# Mutations in a nanobody designed against the ribonuclease P protein component

The target was the ribonuclease P protein component from Hyphomicrobiales.

Target sequence: MERLLRRRDFLSAAKGRFVPQAGVLLQGRDRADDAPPRVGFTCTKKLGNAVARNRIRRRIKEAARLVMADVARPGFDYVLIGREASKTRAFEALKKDIISAVSKLHATPGVGDTRTKR

Starting nanobody, numbered sequentially along the chain: QVQLVESGGGLVQAGGSLRLSCAASGSEASGLNMGWYRQAPGKQRELVAAISGRGSTYYADSVKGRFTLSRDNAKNTVYLQMNSLKPEDTAVYYCNVLGIDDYWGQGTQVTVSS

In silico complex, binder last:
């Protein structure tokens, strides 16, 4: 799975779809191309010291490594945002959070908040 | 480049209301997913509410039914209406562009007295 690394790509994802879960927040953006999916990881410095943040990042990255290939789609950028609960949530639950978040992102293309568009 | 400015904090009695604002400016400010976090003394900063550029919202369980987040995309501003305030809501409230650690406001103090 390719990594999202550049700040401008994170900014573009921050304008994309948003799917919260108990252990992680997901943003997703349709690049409108056929290139492989990319996954970015972020964890604000405000969630704790370096040890705590490294634990959050490691747990989210490992969960994503195990599940994203099954749910990610070509042409999309995904950003997984660490939360307070990411530190202590059971690892199997964190994997399910990621699967559920990506499934929700793709199941409904946001028609509800665009129902008045042309 | 995005700059965030919070306002609307203050002192209020329990059961009262406050409305916080976060105005986003800069060439990339339009349509951003925004979050409100709070931090009480000695505690970690926690996500309170979030709103997508299209208006979809999320609320932490501790504030559901009491807080309402909305946005005015013409002004690039999000609003957090806080009703039925409790002393445990006392904190510095920060707005942030979700997923971007660099874009935080300076914070606004909310103090709820009994």
């Amino acid at each position: 799975m390719e990594r999202l690394l550049r700040r401008r790509d994170f900014l573009s994802a921050a304008k994309g779809r948003f799917v919260p879960q108990a252990g992680v927040l997901l943003q997703g953006r349709d690049r409108a191309d056929d290139a492989p999916p990319r996954v970015g990881f972020t964890c604000t410095k405000k969630l704790g010291n370096a040890v705590a943040r490294n634990r959050i990042r490691r747990r989210i990255k490992e969960a994503a490594r195990l599940v994203m290939a099954d749910v990610a789609r070509p042409g999309f950028d995904y950003v997984l945002i660490g939360r307070e609960a990411s530190k202590t949530r059971a690892f199997e639950a964190l994997k399910k959070d990621i699967i559920s978040a990506v499934s929700k992102l793709h199941a409904t293309p946001g028609v509800g908040d665009t129902r008045t568009k042309r | 480049q995005v700059q965030l400015v919070e306002s609307g904090g203050g002192l209020v009695q329990a059961g009262g209301s406050l409305r916080l604002s976060c105005a986003a400016s800069g060439s990339e400010a339009s349509g951003l997913n925004m979050g409100w976090y709070r931090q009480a003394p000695g505690k970690q900063r926690e996500l309170v509410a979030a709103i997508s550029g299209r208006g979809s919202t999320y609320y932490a369980d501790s504030v559901k039914g009491r807080f309402t987040l909305s946005r005015d995309n013409a002004k690039n501003t999000v609003y957090l209406q806080m009703n039925s305030l409790k002393p445990e809501d006392t904190a510095v409230y920060y707005c942030n562009v979700l997923g971007i650690d660099d874009y935080w406001g300076q914070g606004t103090q909310v103090t709820v007295s009994s």

All structures were computed models of the nanobody with its target, and the binding outcomes were predicted from them rather than measured.

## A50R

A50R, in CDR2, was predicted to impair binding severely. The alanine had rested against F18 on a target strand. Arginine kept that contact but brought a positive charge near target R83, and binder L47 and Y58 lost their packing on target L25 and P20. Both bulk and repulsion may have contributed. The starting sequence remained the working design.

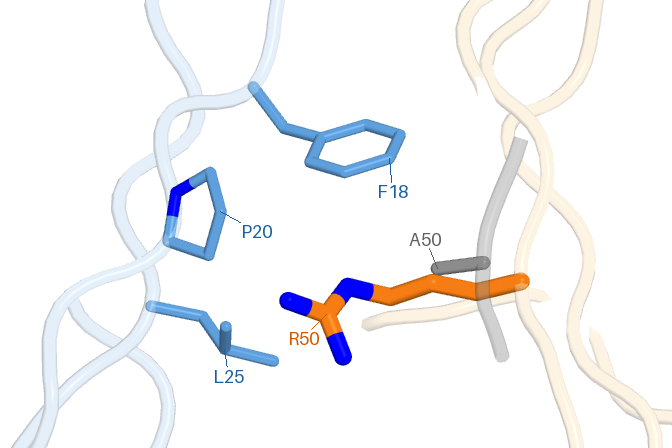
A50R is shown with target F18, P20 and L25, with the old side chain in gray, the new one in orange and target residues in blue. These views use one predicted model apiece and draw its polar contacts as dashes; the text goes by what most predictions agree on, which may be fewer bonds.

## G99L

In CDR3, G99L produced a large predicted loss. The glycine had only grazed target F10, Q27, T42 and I81. Leucine packed against target A14, but binder I100 lost contact with target F10, and binder D102 lost its salt bridge to target R7. The added side chain probably displaced the loop.

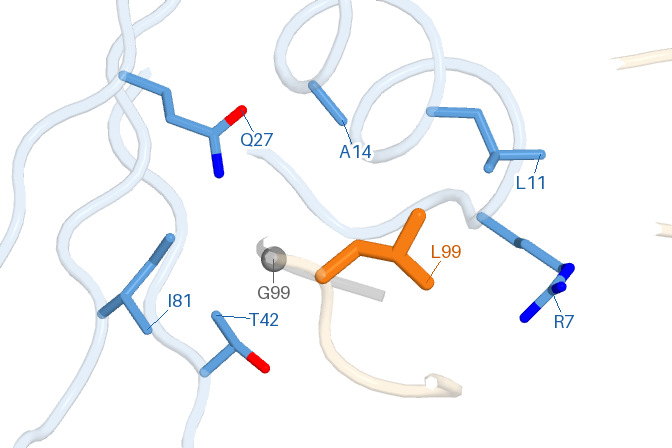
G99L is shown with target R7, L11, A14, Q27, T42 and I81.

## E28Q

The CDR1 mutation E28Q was predicted to be neutral and was not retained. Glutamine lay against L11 on a target helix just as glutamate had, suggesting that this contact did not depend on the negative charge.

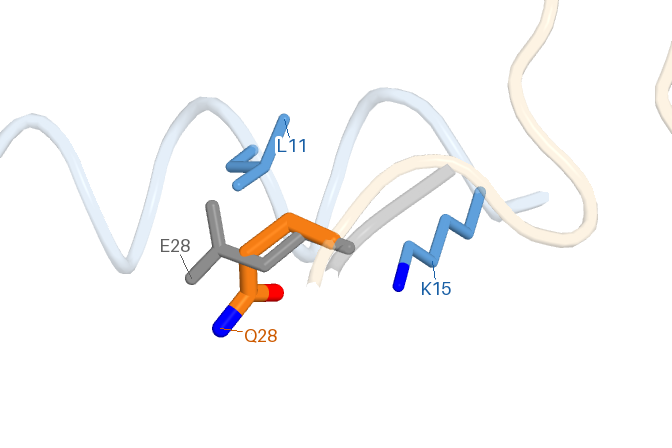
E28Q is shown beside target L11 and K15.

## S56R

Predicted binding was essentially unchanged by S56R, in CDR2. Serine had made no consistent contact with the target. Arginine placed a like charge near target R17 without evident cost, perhaps because a long, flexible side chain could turn toward solvent. The working design kept serine.

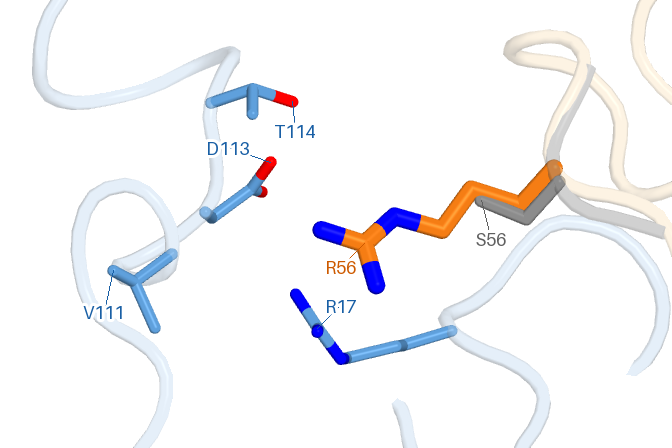
S56R is shown with target R17, V111, D113 and T114.

## L32V

L32V, in CDR1, performed about as well as the working design in silico and was not adopted. Leucine had covered A14 and K15 of the target helix, whereas the shorter valine reached only K15. A smaller hydrophobic residue appeared to be sufficient here.

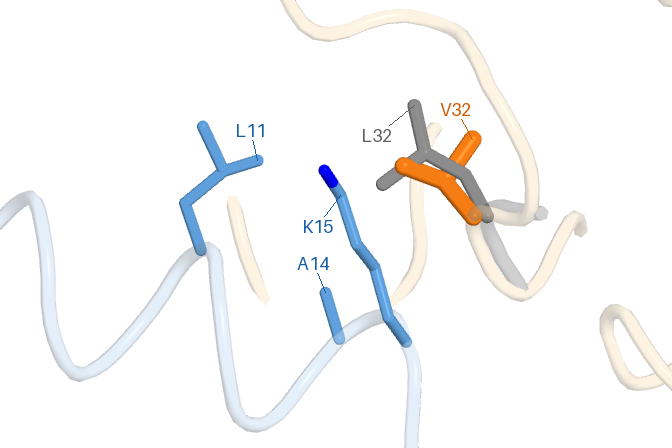
L32V is shown with target L11, A14 and K15.

## E28I

E28I gave neither a predicted gain nor a loss. Isoleucine took over the glutamate's packing on target L11, but pairing it with a fully hydrophobic partner brought no apparent advantage. Glutamate stayed in the working design.

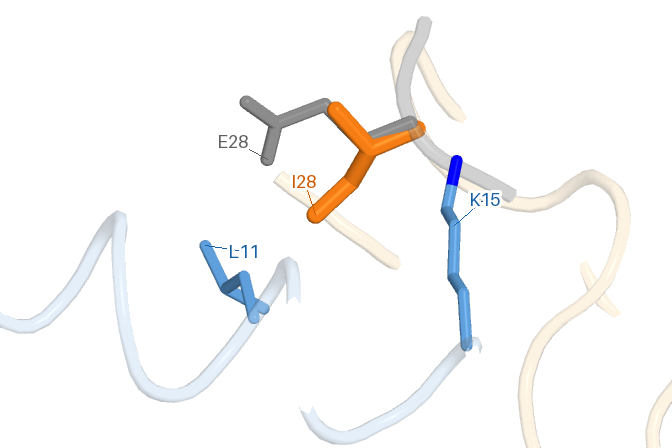
E28I is shown beside target L11 and K15.

## G99V

With G99V, predicted binding was much weaker. Valine packed against target F10, A14 and Q27, where glycine had made only glancing contacts. The added packing did not explain the loss, although a branched side chain may have strained a loop conformation that glycine adopted easily.

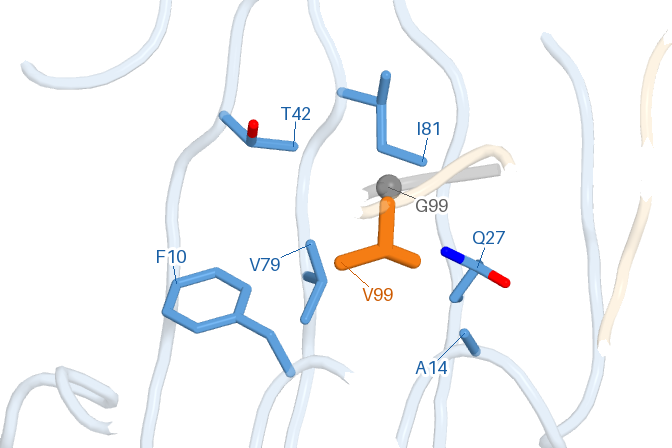
G99V is shown among target F10, A14, Q27, T42, V79 and I81.

## Y103F

The CDR3 mutation Y103F had no appreciable effect on predicted binding. Tyrosine had both packed against target R7 and hydrogen-bonded to it. Phenylalanine, lacking the hydroxyl, kept only the packing, so the hydrogen bond seemed dispensable. The working design was unchanged.

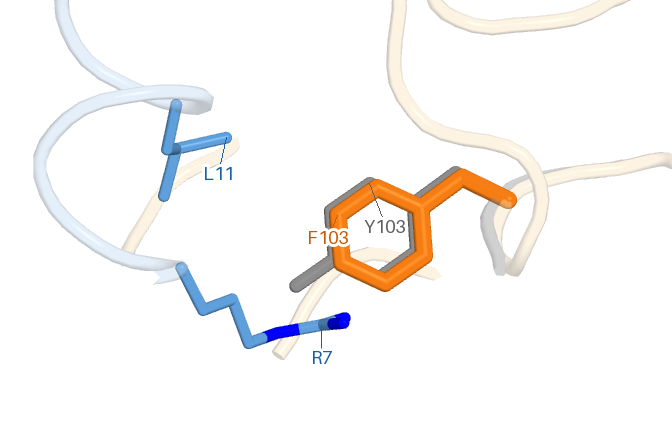
Y103F is shown with target R7 and L11.

## N33R

N33R, in CDR1, was predicted to be highly deleterious. Asparagine had packed on target A14, shared a main-chain hydrogen bond with it, and hydrogen-bonded to the backbone of target A14 and G16 and to target Q27. With arginine, the complex could not be modeled reliably. The long, charged side chain probably could not fit this close polar network.

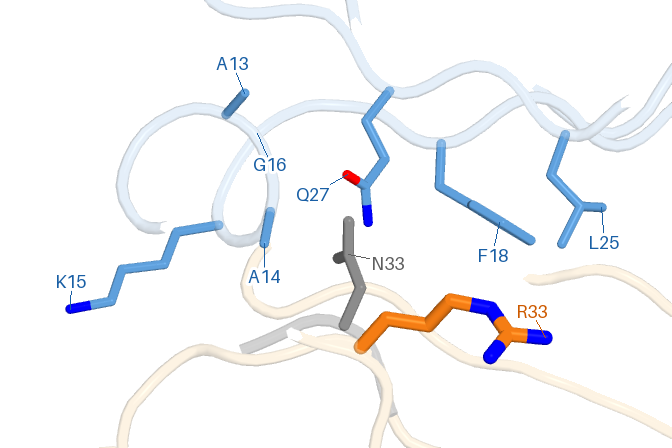
N33R is shown with target A13, A14, K15, G16, F18, L25 and Q27.

## R54H

In CDR2, R54H left predicted binding about the same and was not carried forward. Arginine had sat near the like charge of target R17, while histidine only brushed target K15. As at position 56, proximity to target R17 seemed to matter little.

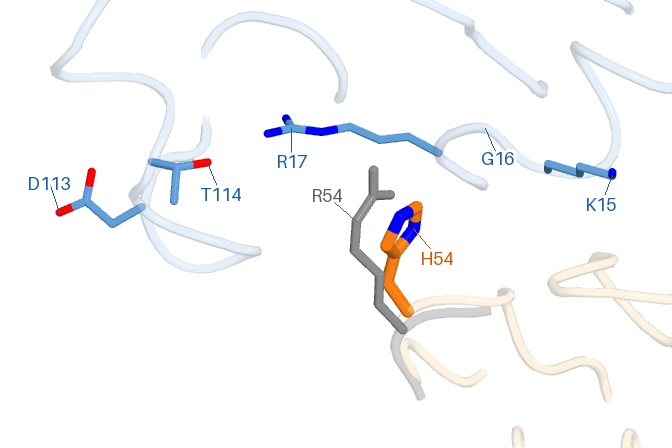
R54H is shown with target K15, G16, R17, D113 and T114.

## L98F

L98F, in CDR3, was predicted to improve binding. Leucine had packed against target F18 and formed a backbone hydrogen bond to target Q27. Phenylalanine preserved both and also reached target L25, probably covering the hydrophobic face of the strands more fully.

Other contacts shifted as well. Binder E28 gained a salt bridge to target R7, binder I100 reached target A14, and binder N33 moved its packing from target A14 to F18. Binder L47 lost contact with target L25, and binder D101 lost its hydrogen bond to target T44. The L98F candidate became the working design.

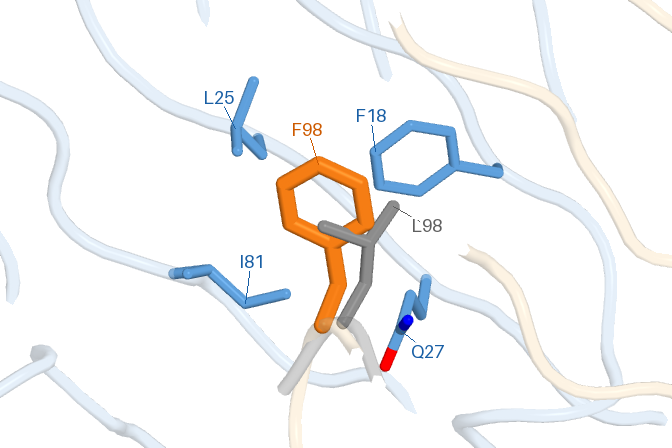
L98F is shown with target F18, L25, Q27 and I81.

## G99Y

G99Y underperformed the new working design in silico. Unlike glycine, tyrosine engaged the target helix extensively, packing on R7, F10, L11 and A14 and hydrogen-bonding to R7 and its backbone. However, binder I100 lost its packing on target L11 and A14, and binder D102 lost that on target K45. The ring appeared to take the place of its neighbor's contacts rather than add to them.

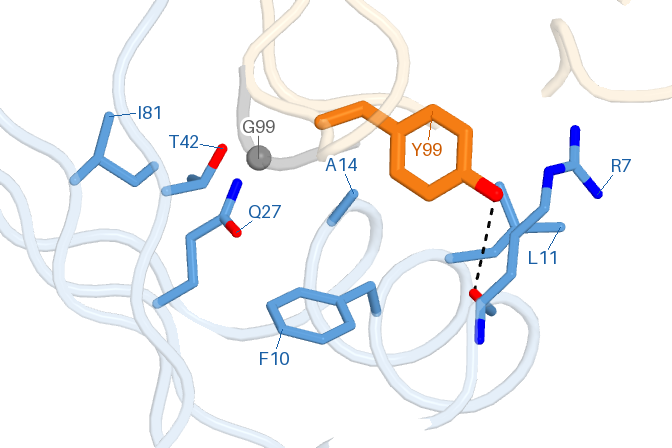
G99Y is shown with target R7, F10, L11, A14, Q27, T42 and I81.

## G99A

Predicted binding was weaker with G99A. Alanine made only marginal contact with target L11 and A14, yet binder I100 left those residues for target T42, and binder D102 lost its packing on target K45. Even a methyl group seemed enough to reposition CDR3.

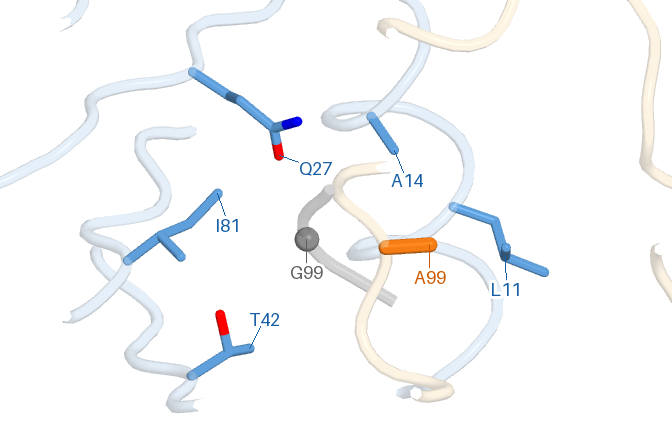
G99A is shown with target L11, A14, Q27, T42 and I81.

## Y103T

Y103T yielded a predicted gain. Tyrosine had hydrogen-bonded to target R7, whereas threonine made no persistent contact with the target. Elsewhere, binder E28 gained a backbone hydrogen bond to target K15, and binder D102 lost its packing on target K45.

These contacts did not clearly account for the gain. Removing the ring, which the neutral Y103F had kept in the starting background, may have let the loops settle more favorably. Y103T joined L98F in the working design.

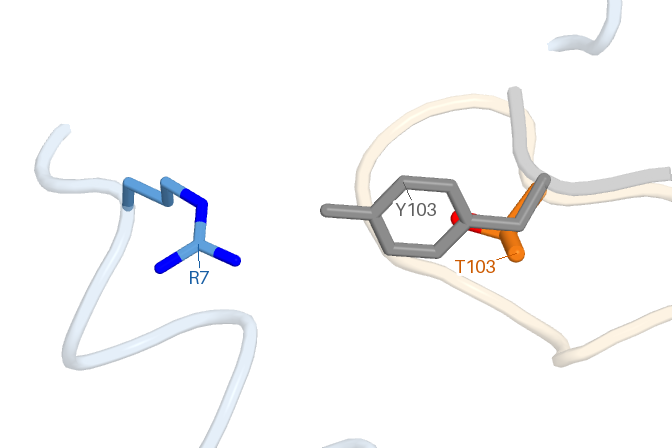
Y103T is shown beside target R7.

## L32R

L32R was predicted to impair binding. Arginine packed on target A14 and K15 as leucine had, and binder N33 gained a hydrogen bond to target Q27. However, binder E28 and S30 lost their backbone hydrogen bonds to target K15, and binder I100 lost contact with target A14. A long, charged residue probably disturbed the fit of CDR1 along the helix.

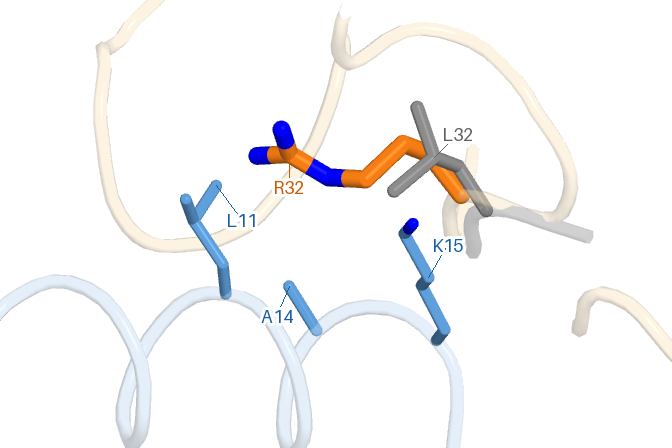
L32R is shown with target L11, A14 and K15.

## L32D

A large predicted loss followed L32D. Aspartate replaced the leucine's packing on target A14 and K15 with a salt bridge to that lysine. Binder E28 lost its contacts with target R7 and L11, and binder N33 lost its main-chain hydrogen bond to target A14. Given the valine and arginine results, hydrophobic character seemed to matter more here than charge pairing.

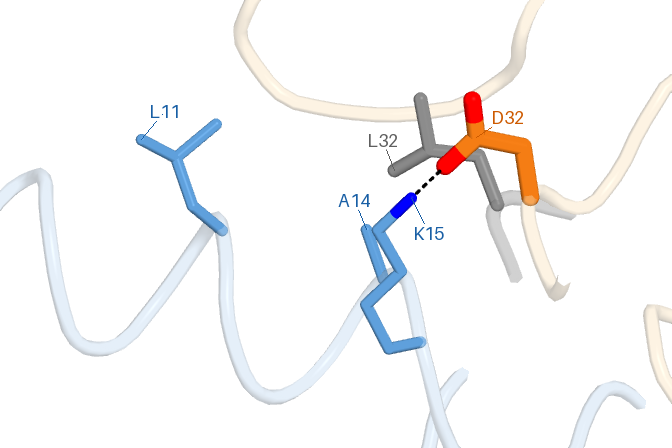
L32D is shown with target L11, A14 and K15.

## G99N

G99N markedly underperformed the working design in silico. Asparagine made only slight contact with target L11 and A14, in place of the glycine's light contacts. Binder E28 lost its salt bridge to target R7, its packing on target L11 and its backbone hydrogen bond to target K15, suggesting that the disturbance spread from CDR3 to CDR1.

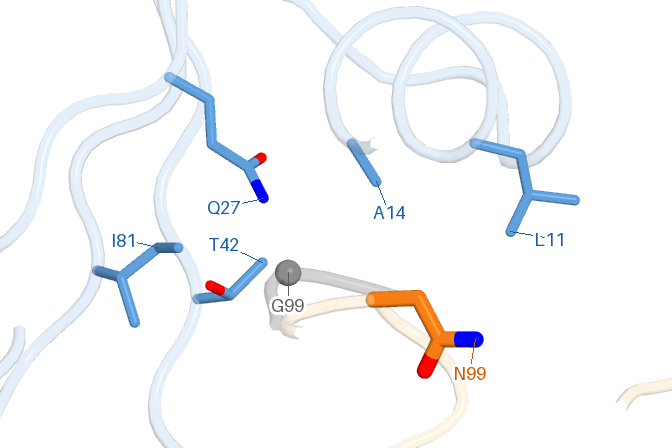
G99N is shown with target L11, A14, Q27, T42 and I81.

## G99V with L98F/Y103T

In the L98F/Y103T background, G99V was predicted to be deleterious. This time valine only skimmed target L11 and A14. Binder N33 gained a hydrogen bond to target Q27 and binder F98 reached target I81, but binder I100 lost its packing on target L11 and A14, and binder E28 lost its backbone hydrogen bond to target K15. The loop again appeared to depend on glycine's small size or flexibility.

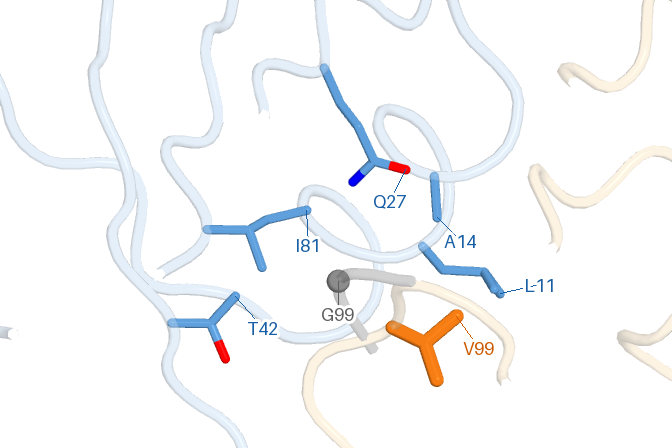
G99V is shown with target L11, A14, Q27, T42 and I81.

## A50I

A50I was predicted to weaken binding greatly. Isoleucine kept the alanine's contact with target F18 and added target L25, but CDR3 rearranged. Binder I100 lost its packing on target F10, binder D101 exchanged its salt bridge to target R7 for a hydrogen bond to target T42, and binder D102 exchanged its hydrogen bond to target T44 for a salt bridge to target K45. Since arginine had also fared poorly, the position probably lacked room for a large side chain.

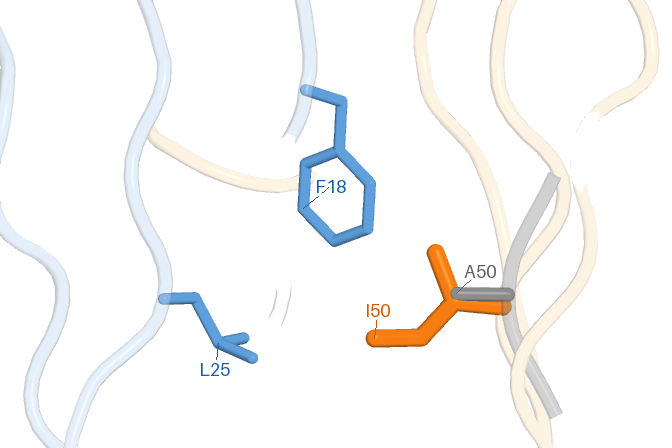
A50I is shown with target F18 and L25.

## Final design

The best design overall carried L98F/Y103T. It outperformed the starting nanobody in silico, and its interface was modeled with confidence.

Final sequence: QVQLVESGGGLVQAGGSLRLSCAASGSEASGLNMGWYRQAPGKQRELVAAISGRGSTYYADSVKGRFTLSRDNAKNTVYLQMNSLKPEDTAVYYCNVFGIDDTWGQGTQVTVSS

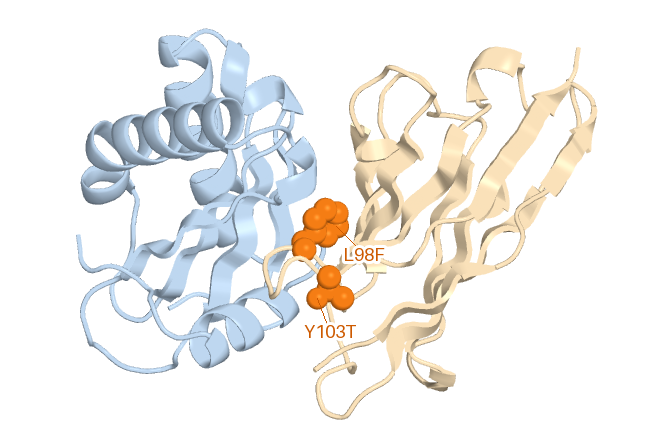
The final complex is shown with the target in pale blue, the binder in pale orange and the side chains of L98F/Y103T as orange spheres.

## What the predictions favored for this target

The predictions favored hydrophobic coverage of the target's strands and the adjacent helix. On the strands, an aromatic residue at binder position 98 spanned target F18 and L25, while a small alanine at position 50 fitted against F18. On the helix, binder I100 covered target F10, L11 and A14, and position 32 called for an aliphatic residue such as leucine or valine. Glycine at position 99 was preferred to every replacement tried.

Polar contacts surrounded this core. Binder N33 hydrogen-bonded to the backbone of target A14 and G16, and binder E28 and D101 paired with target R7. Binder D102 and W104 engaged target T44, and binder Y58 contacted target P20 and R83. Of these binder positions, only 28 and 33 were varied. Positions 28, 54 and 56 tolerated the mutations tried in the starting design, and position 103 did better with threonine than with tyrosine, despite losing its target contact.

The predictions disfavored any side chain tried at position 99, bulk at position 50, either charge at position 32 and arginine at position 33. A new contact at the mutated position was often outweighed when the neighboring loops lost their own.